Sequence edits in a minibinder designed against BgtE-20051

The target was BgtE-20051 from Blumeria graminis.

Target sequence: MKFIHFTKATTILSLFTSLCATQAVNDGYAMFNCHGVIFYSESVFASAAKAHSLTLGQVNHYPIEIISSTFSGQSPHRLFPMVLDTEVYQGGPLSYFFVVVDRNGREQGLVFNTQNGYQPCQLIL

Starting binder sequence: MNLLDLSPDELRAFLRRVVTEKPEDTPGFDAEAVDWDEAVVKAHDVPDGVFVILNYRNLKTGRRKPANFLAGRENPEALEYL

Predicted starting complex, target first:
């Protein structure tokens, strides 16, 4: 679980010592629970933006386009991998979790790719 | 052996054994950091094999972060750390 929530403002920045270049990381709020794996809103929205803007297959065969009546929003949809080690998937091994966007780039939730098809992750309210 | 049929305790014991006995097969994963007594392991059938999620408290960092693995259906001990 990733609970990193920083502000960019730090009151302890001192001119008497060498600055450590510290970048505040704002993950946003916990947005989805995928079978115990928590995805945060900043990663979800950044990944959804990439799913919409990238050329199909541009990053290790992703995003992919599907036509499905089971996803909300307007078909066709795109899927793009979700990861925990970076904000956005950049290639490499898959986690089997995907963000779903509709044709207008609107995020439609996260899914888990199983042998029984795509299973929705739970939205955290 | 079919990981999908194991009880939660059996699945945890299996994962602990494999990552402890052959750490060279899961480079980058620190099995010594796992609080195994409270850890929860789940297995899911995915297209490429059995997806194994280890939910645990890291004893060295204090953080709770899942670790994900992919196991072969015919050889579950051929475990890949994702």
């Amino acid at each position: 679980m990733k609970f990193i929530h920083f502000t960019k403002a730090t009151t302890i920045l001192s001119l008497f010592t060498s600055l450590c270049a510290t970048q505040a990381v704002n993950d946003g709020y916990a947005m989805f629970n995928c079978h115990g794996v928590i995805f945060y809103s900043e990663s979800v929205f950044a990944s959804a933006a990439k799913a919409h803007s990238l050329t199909l297959g541009q990053v290790n065969h992703y995003p992919i386009e599907i036509i499905s009546s089971t996803f909300s929003g307007q078909s066709p949809h795109r899927l793009f991998p979700m990861v925990l080690d970076t904000e956005v998937y950049q290639g490499g091994p898959l986690s089997y979790f995907f963000v779903v966007v509709d044709r207008n780039g609107r995020e439609q939730g996260l899914v888990f790719n199983t042998q029984n098809g795509y299973q929705p992750c739970q939205l955290i309210l | 052996m079919n990981l999908l049929d194991l009880s939660p305790d059996e699945l945890r014991a299996f994962l602990r054994r494999v990552v402890t006995e052959k750490p060279e097969d899961t480079p980058g994963f620190d099995a010594e950091a796992v609080d195994w007594d409270e850890a929860v392991v789940k297995a899911h059938d995915v297209p490429d094999g059995v997806f194994v999620i280890l939910n645990y408290r890291n004893l060295k960092t204090g953080r709770r972060k899942p670790a994900n693995f992919l196991a072969g259906r015919e050889n579950p001990e051929a475990l890949e750390y994702l």

All structures and binding effects described here were predicted computationally, and none was measured in an experiment.

The first mutant carried K42Y+R64Y+R73K. In the starting binder, which served as the parent sequence, K42 grazed target H35, R73 grazed target Q115, and R64 had no lasting contact. Predicted binding went down sharply. The mutant could not be placed reliably on the target, and the sparse original contacts did not explain the loss.

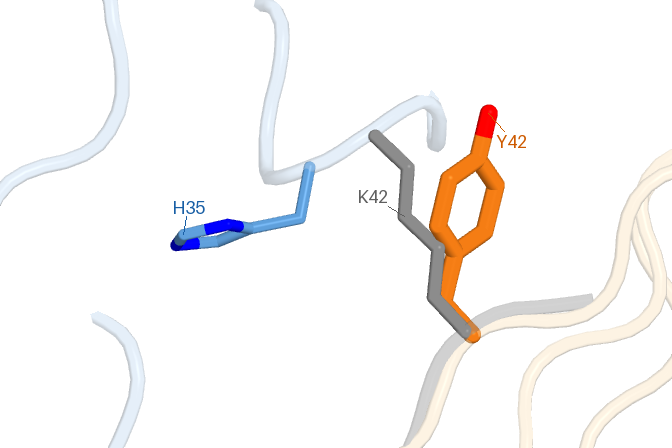
K42Y overlaid on the parent pose near target H35, with the old side chain in gray, the new one in orange and the target in blue. These views use one predicted model apiece and draw its polar contacts as dashes; the text goes by what most predictions agree on, which may be fewer bonds.

L79I changed a residue in the binder's fourth strand that made no consistent contact with the target. The modelled grip neither tightened nor loosened appreciably. I79 also stayed clear of the target, so exchanging one aliphatic side chain for another probably left the interface undisturbed. The edit was not kept.

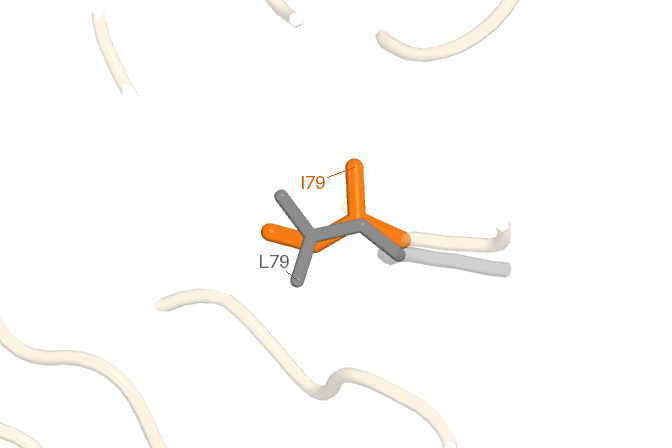
L79I, with no target residue near enough to draw.

E80R reversed the charge at the adjacent binder position, which also lacked a stable target contact. After this edit, the predicted affinity was about the same. R80 found no partner either, suggesting that charge here mattered little in this background, and the parent sequence was retained.

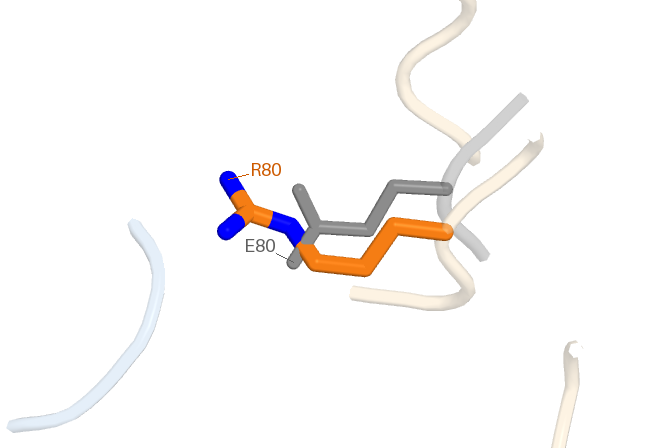
E80R, with no target residue within drawing range.

N55D+P66G+L82P altered binder P66, which rested on target V37, along with N55 and L82, which brushed target G36 and target P93 and L94, respectively. Computed binding fell steeply, and no dependable complex emerged. Glycine may have loosened the loop and removed a nonpolar contact, but its effect could not be separated from the others.

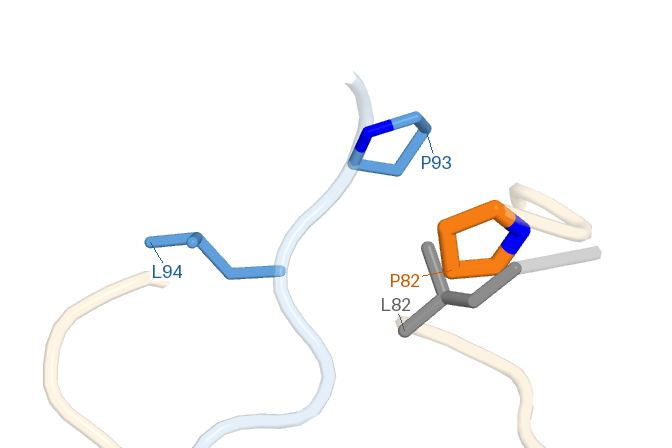
L82P overlaid on the parent pose, beside target P93 and L94.

K42Y+V46P+L70I replaced binder K42, at the edge of target H35; V46, which lay against target Y96 and F112; and L70, which also met Y96. The predicted grip loosened greatly, leaving the binding mode unresolved. Proline lacks an amide hydrogen and restricts the backbone, so it may have distorted the loop facing these aromatic residues, although the other edits could have contributed.

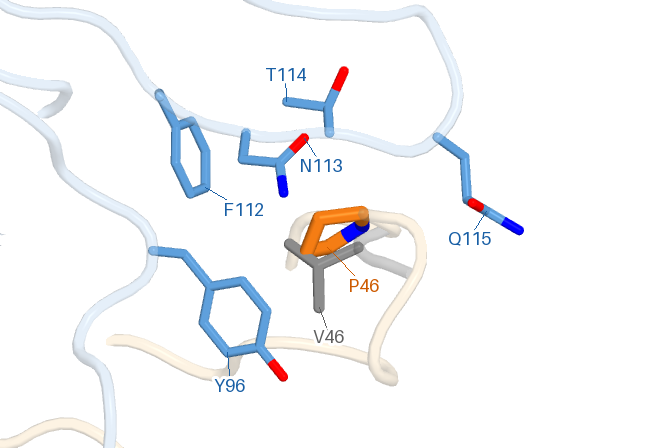
V46P overlaid on the parent pose, with target Y96 and F112 through Q115.

In D48P+P66L+R73G, the original binder D48 had packed against and hydrogen-bonded to target Y96, P66 had touched target V37, and R73 had just reached target Q115. After these edits, the expected affinity was much lower, and no trustworthy placement was obtained. Proline cannot reproduce the hydrogen bonding of aspartate, which offered one possible cause.

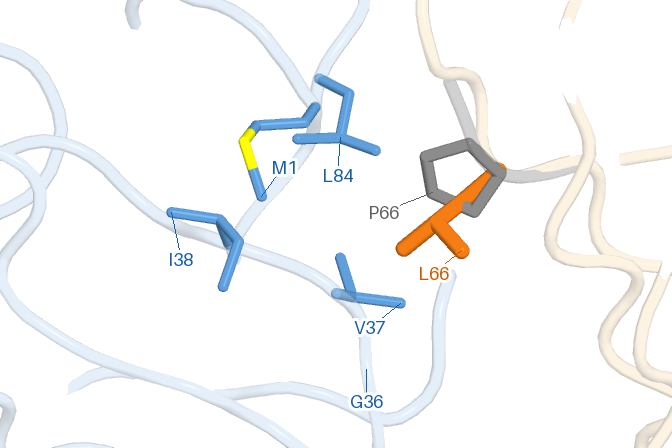
P66L overlaid on the parent pose, with target residues including G36, V37, I38 and L84.

N55H enlarged a residue in the binder's second strand that lightly touched target G36. Predicted binding stayed roughly level. H55 lay more fully against G36, as a flat ring can against a residue without a side chain, but this apparently added little. The edit was not adopted.

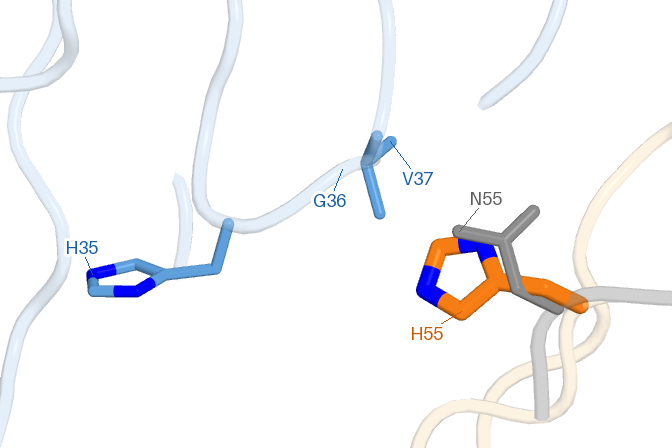
N55H beside target H35, G36 and V37.

H44R replaced a histidine in the binder's first strand that packed against target H35 and F112. The modelled grip loosened, and the new contacts could not be established. A compact ring probably suited these two target rings better than a long, flexible, charged side chain did.

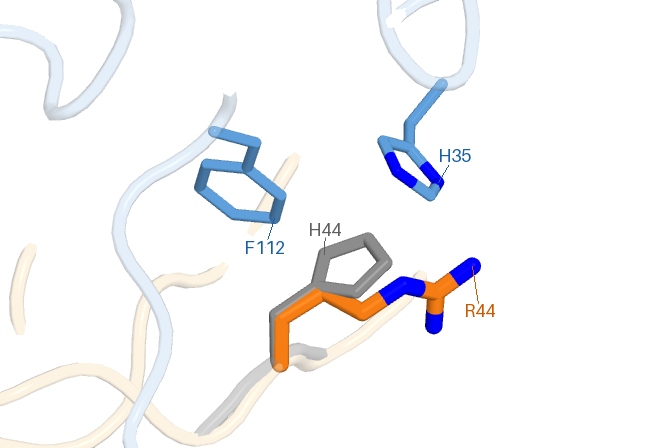
H44R overlaid on the parent pose, with target H35 and F112.

V46K+R73F+L82W changed binder V46, seated on target Y96 and F112, and two peripheral residues, R73 near target Q115 and L82 near target P93 and L94. The computed affinity was far lower afterwards, with no well-defined complex. Placing a charged lysine at a nonpolar contact was a plausible cost, though the two new aromatic residues were not excluded as causes.

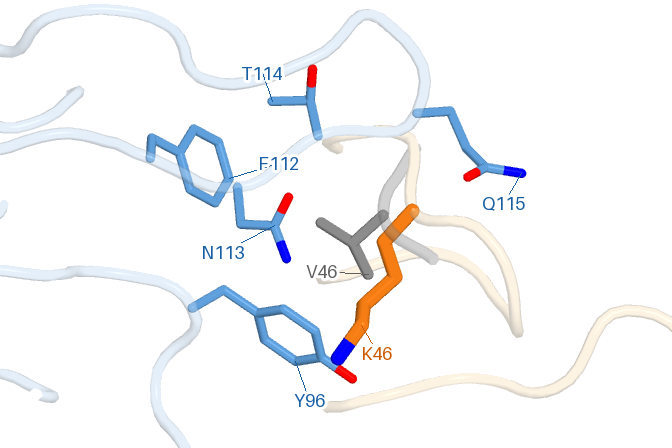
V46K overlaid on the parent pose, with target Y96 and F112 through Q115.

V46I added a single carbon to the same binder side chain facing target Y96 and F112. Predicted binding went down, and the mutant's position on the target became uncertain. Because isoleucine preserves both hydrophobicity and branching, the result suggested a close steric fit around valine.

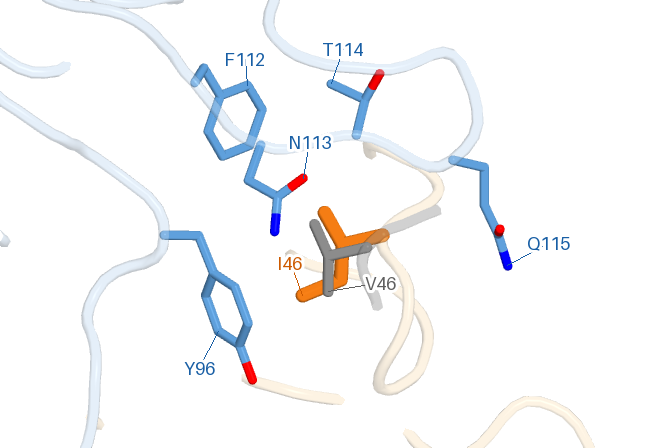
V46I beside target Y96, F112, N113, T114 and Q115.

H44W+F51N+L82Y involved binder H44, against target H35 and F112; F51, against target S95, Y96, F97 and F112; and L82, marginally touching target P93 and L94. The predicted grip weakened markedly, and no reliable arrangement was found. Asparagine may have left the aromatic patch poorly covered, and tryptophan may have been too bulky, but neither edit was isolated.

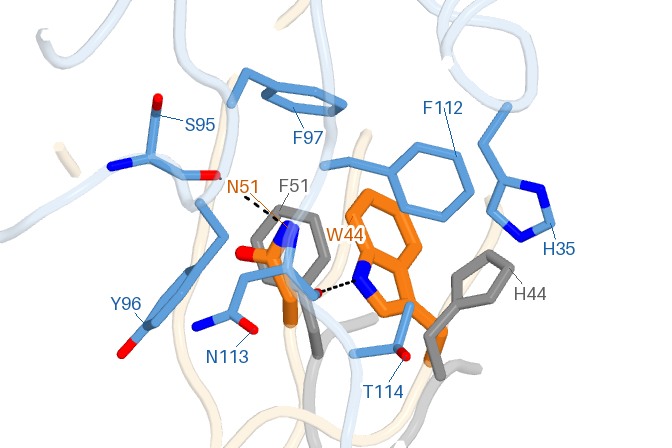
H44W+F51N, with target residues including H35, Y96, F97 and F112.

K42E reversed the charge of the binder's first-strand lysine, which only grazed target H35. After K42E, the predicted affinity was much higher. E42 formed a hydrogen bond to H35, binder I53 shifted its packing from target V37 to H35, and binder P47 lost contact with target T114. A carboxylate can accept a hydrogen bond from histidine and would complement any positive charge on the ring, which probably made it a better partner than lysine. This mutant became the parent sequence.

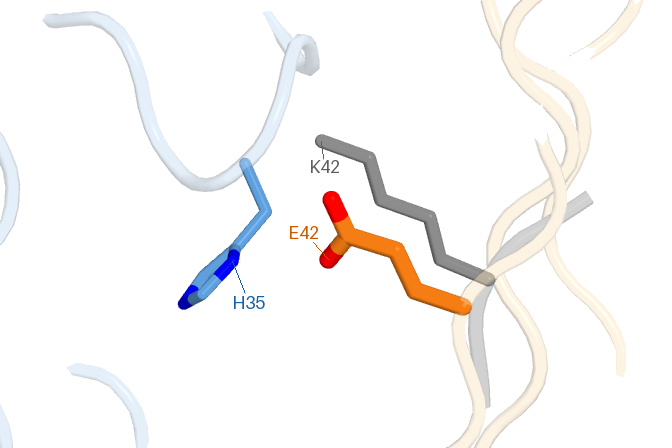
K42E beside target H35.

L82F altered the binder's C-terminal residue, which in the new parent sequence skimmed target L84 and L94. Modelled binding declined. F82 did pack against target P93, so the contacts offered no clear explanation, and leucine was retained.

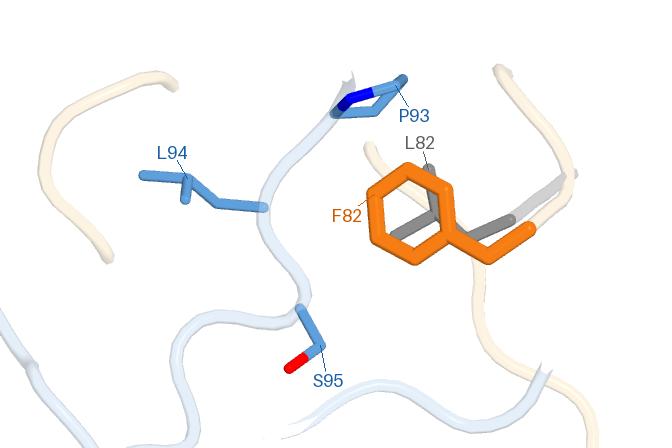
L82F near target P93, L94 and S95, with the parent binder overlaid on the mutant's pose.

N68L+E80R changed N68 in the binder's third strand, which lay against target L84, and E80, now in faint contact with target P93. The predicted grip tightened greatly. L68 packed against both target L84 and S95, R80 had no persistent contact, and binder P47 regained target T114. Replacing a polar amide with a hydrocarbon beside L84 seemed the likelier source of the gain, since E80R alone had been neutral, although that test preceded K42E. Both edits entered the parent sequence.

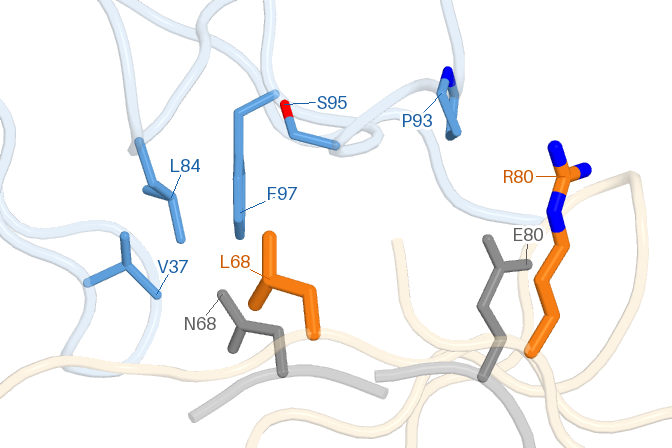
N68L+E80R, with target V37, L84, P93, S95 and F97.

E42R+P66R+L82N replaced binder E42, hydrogen-bonded to target H35; P66, resting on target V37 and L84; and L82, loosely touching target P93, L94 and Y96. After these edits, the expected affinity was far lower. R42, R66 and N82 hydrogen-bonded to the target backbone at H35, I38 and L94, respectively, and N82 packed against P93. However, binder F51 lost target F97, and binder N55 lost a hydrogen bond it had been making to the H35 backbone. The new polar contacts apparently failed to offset the lost packing or the return of positive charge at position 42, and the mutant was discarded.

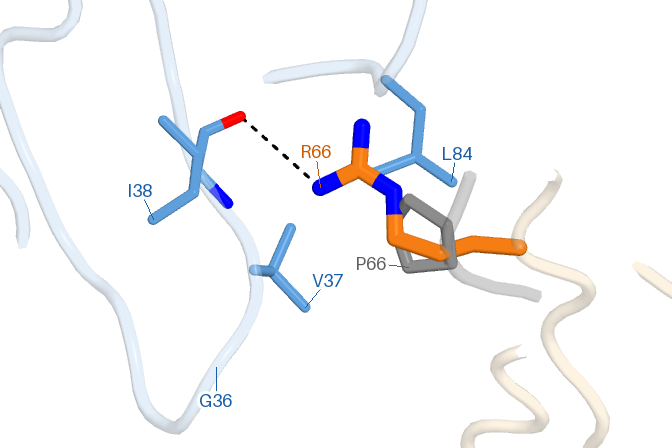
P66R beside target G36, V37, I38 and L84.

F51L+V52I+N55H lay entirely in the binder's second strand. F51 had contacted target S95, Y96, F97 and F112, V52 had no regular partner, and N55 had packed against target G36 while hydrogen-bonding to the backbone of target H35. Predicted binding went up. L51 kept Y96 and F112, I52 remained outside the interface, H55 preserved the asparagine's interactions, and binder E42 lost its hydrogen bond to H35. These contacts did not account for the gain. N55H had earlier been neutral alone, so a subtler change in the strand's fit was possible, but no single edit could be credited. All three were carried forward.

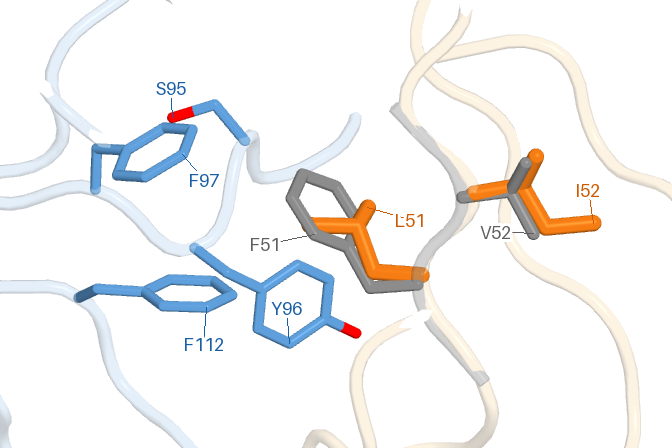
F51L+V52I, with target S95, Y96, F97 and F112.

V46A+P66H+L82A changed three binder loop residues: V46 on target Y96 and F112, P66 on target V37, and L82 on target P93. The computed grip loosened severely, and the complex could not be modelled with confidence. The alanines may have left nonpolar surface uncovered, while histidine may have removed the loop constraint supplied by proline. The parent sequence stayed unchanged.

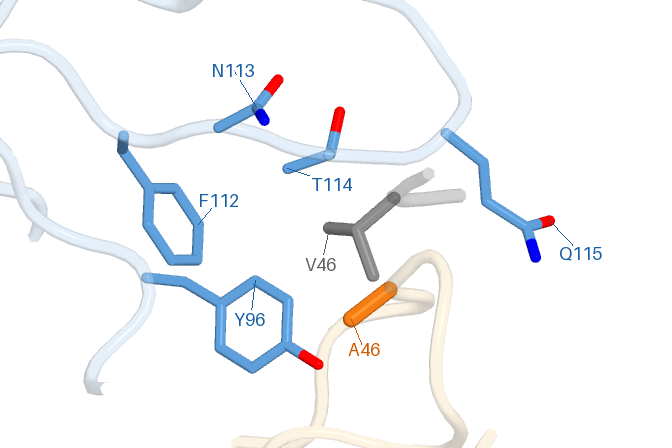
V46A beside target Y96, F112, N113, T114 and Q115.

The best design overall carried K42E+F51L+V52I+N55H+N68L+E80R. It had a confidently modelled interface and was predicted to bind far better than the starting binder.

Final binder sequence: MNLLDLSPDELRAFLRRVVTEKPEDTPGFDAEAVDWDEAVVEAHDVPDGVLIILHYRNLKTGRRKPALFLAGRENPEALRYL

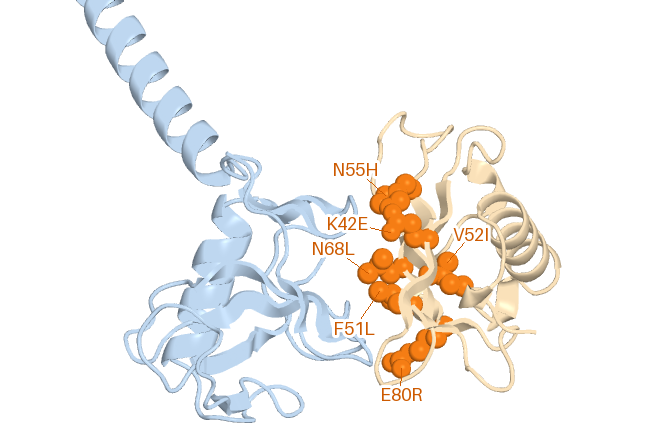
The final complex, with the target in pale blue, the binder in pale orange and the side chains that differ from the start as orange spheres.

Taken together, the predictions favored closely fitted nonpolar side chains over target Y96 and F112, supplied by binder V46, P47, L51 and L70, with the compact ring of H44 against target H35 and F112. Position 51 accommodated phenylalanine or leucine. Binder I53 and P66 covered target V37, and leucine appeared preferable to asparagine at position 68, beside target L84. Near target H35, the predictions favored glutamate over lysine at binder position 42, although its hydrogen bond did not persist in the final model. Polar contacts surrounded the packing, with hydrogen bonds from binder D48 to target Y96, from H55 to the target H35 backbone, and from R73 and the D45 backbone to target Q115, as well as a salt bridge from binder K65 to target D85.

The predictions disfavored arginine at binder position 44, phenylalanine at 82, and even the small enlargement of V46 to isoleucine. Every mutant that replaced V46 or P66 fared worse, as did those with a polar residue at 51 or with tyrosine or arginine at 42. Apart from V46I, these latter warnings came from combined edits and were therefore less certain.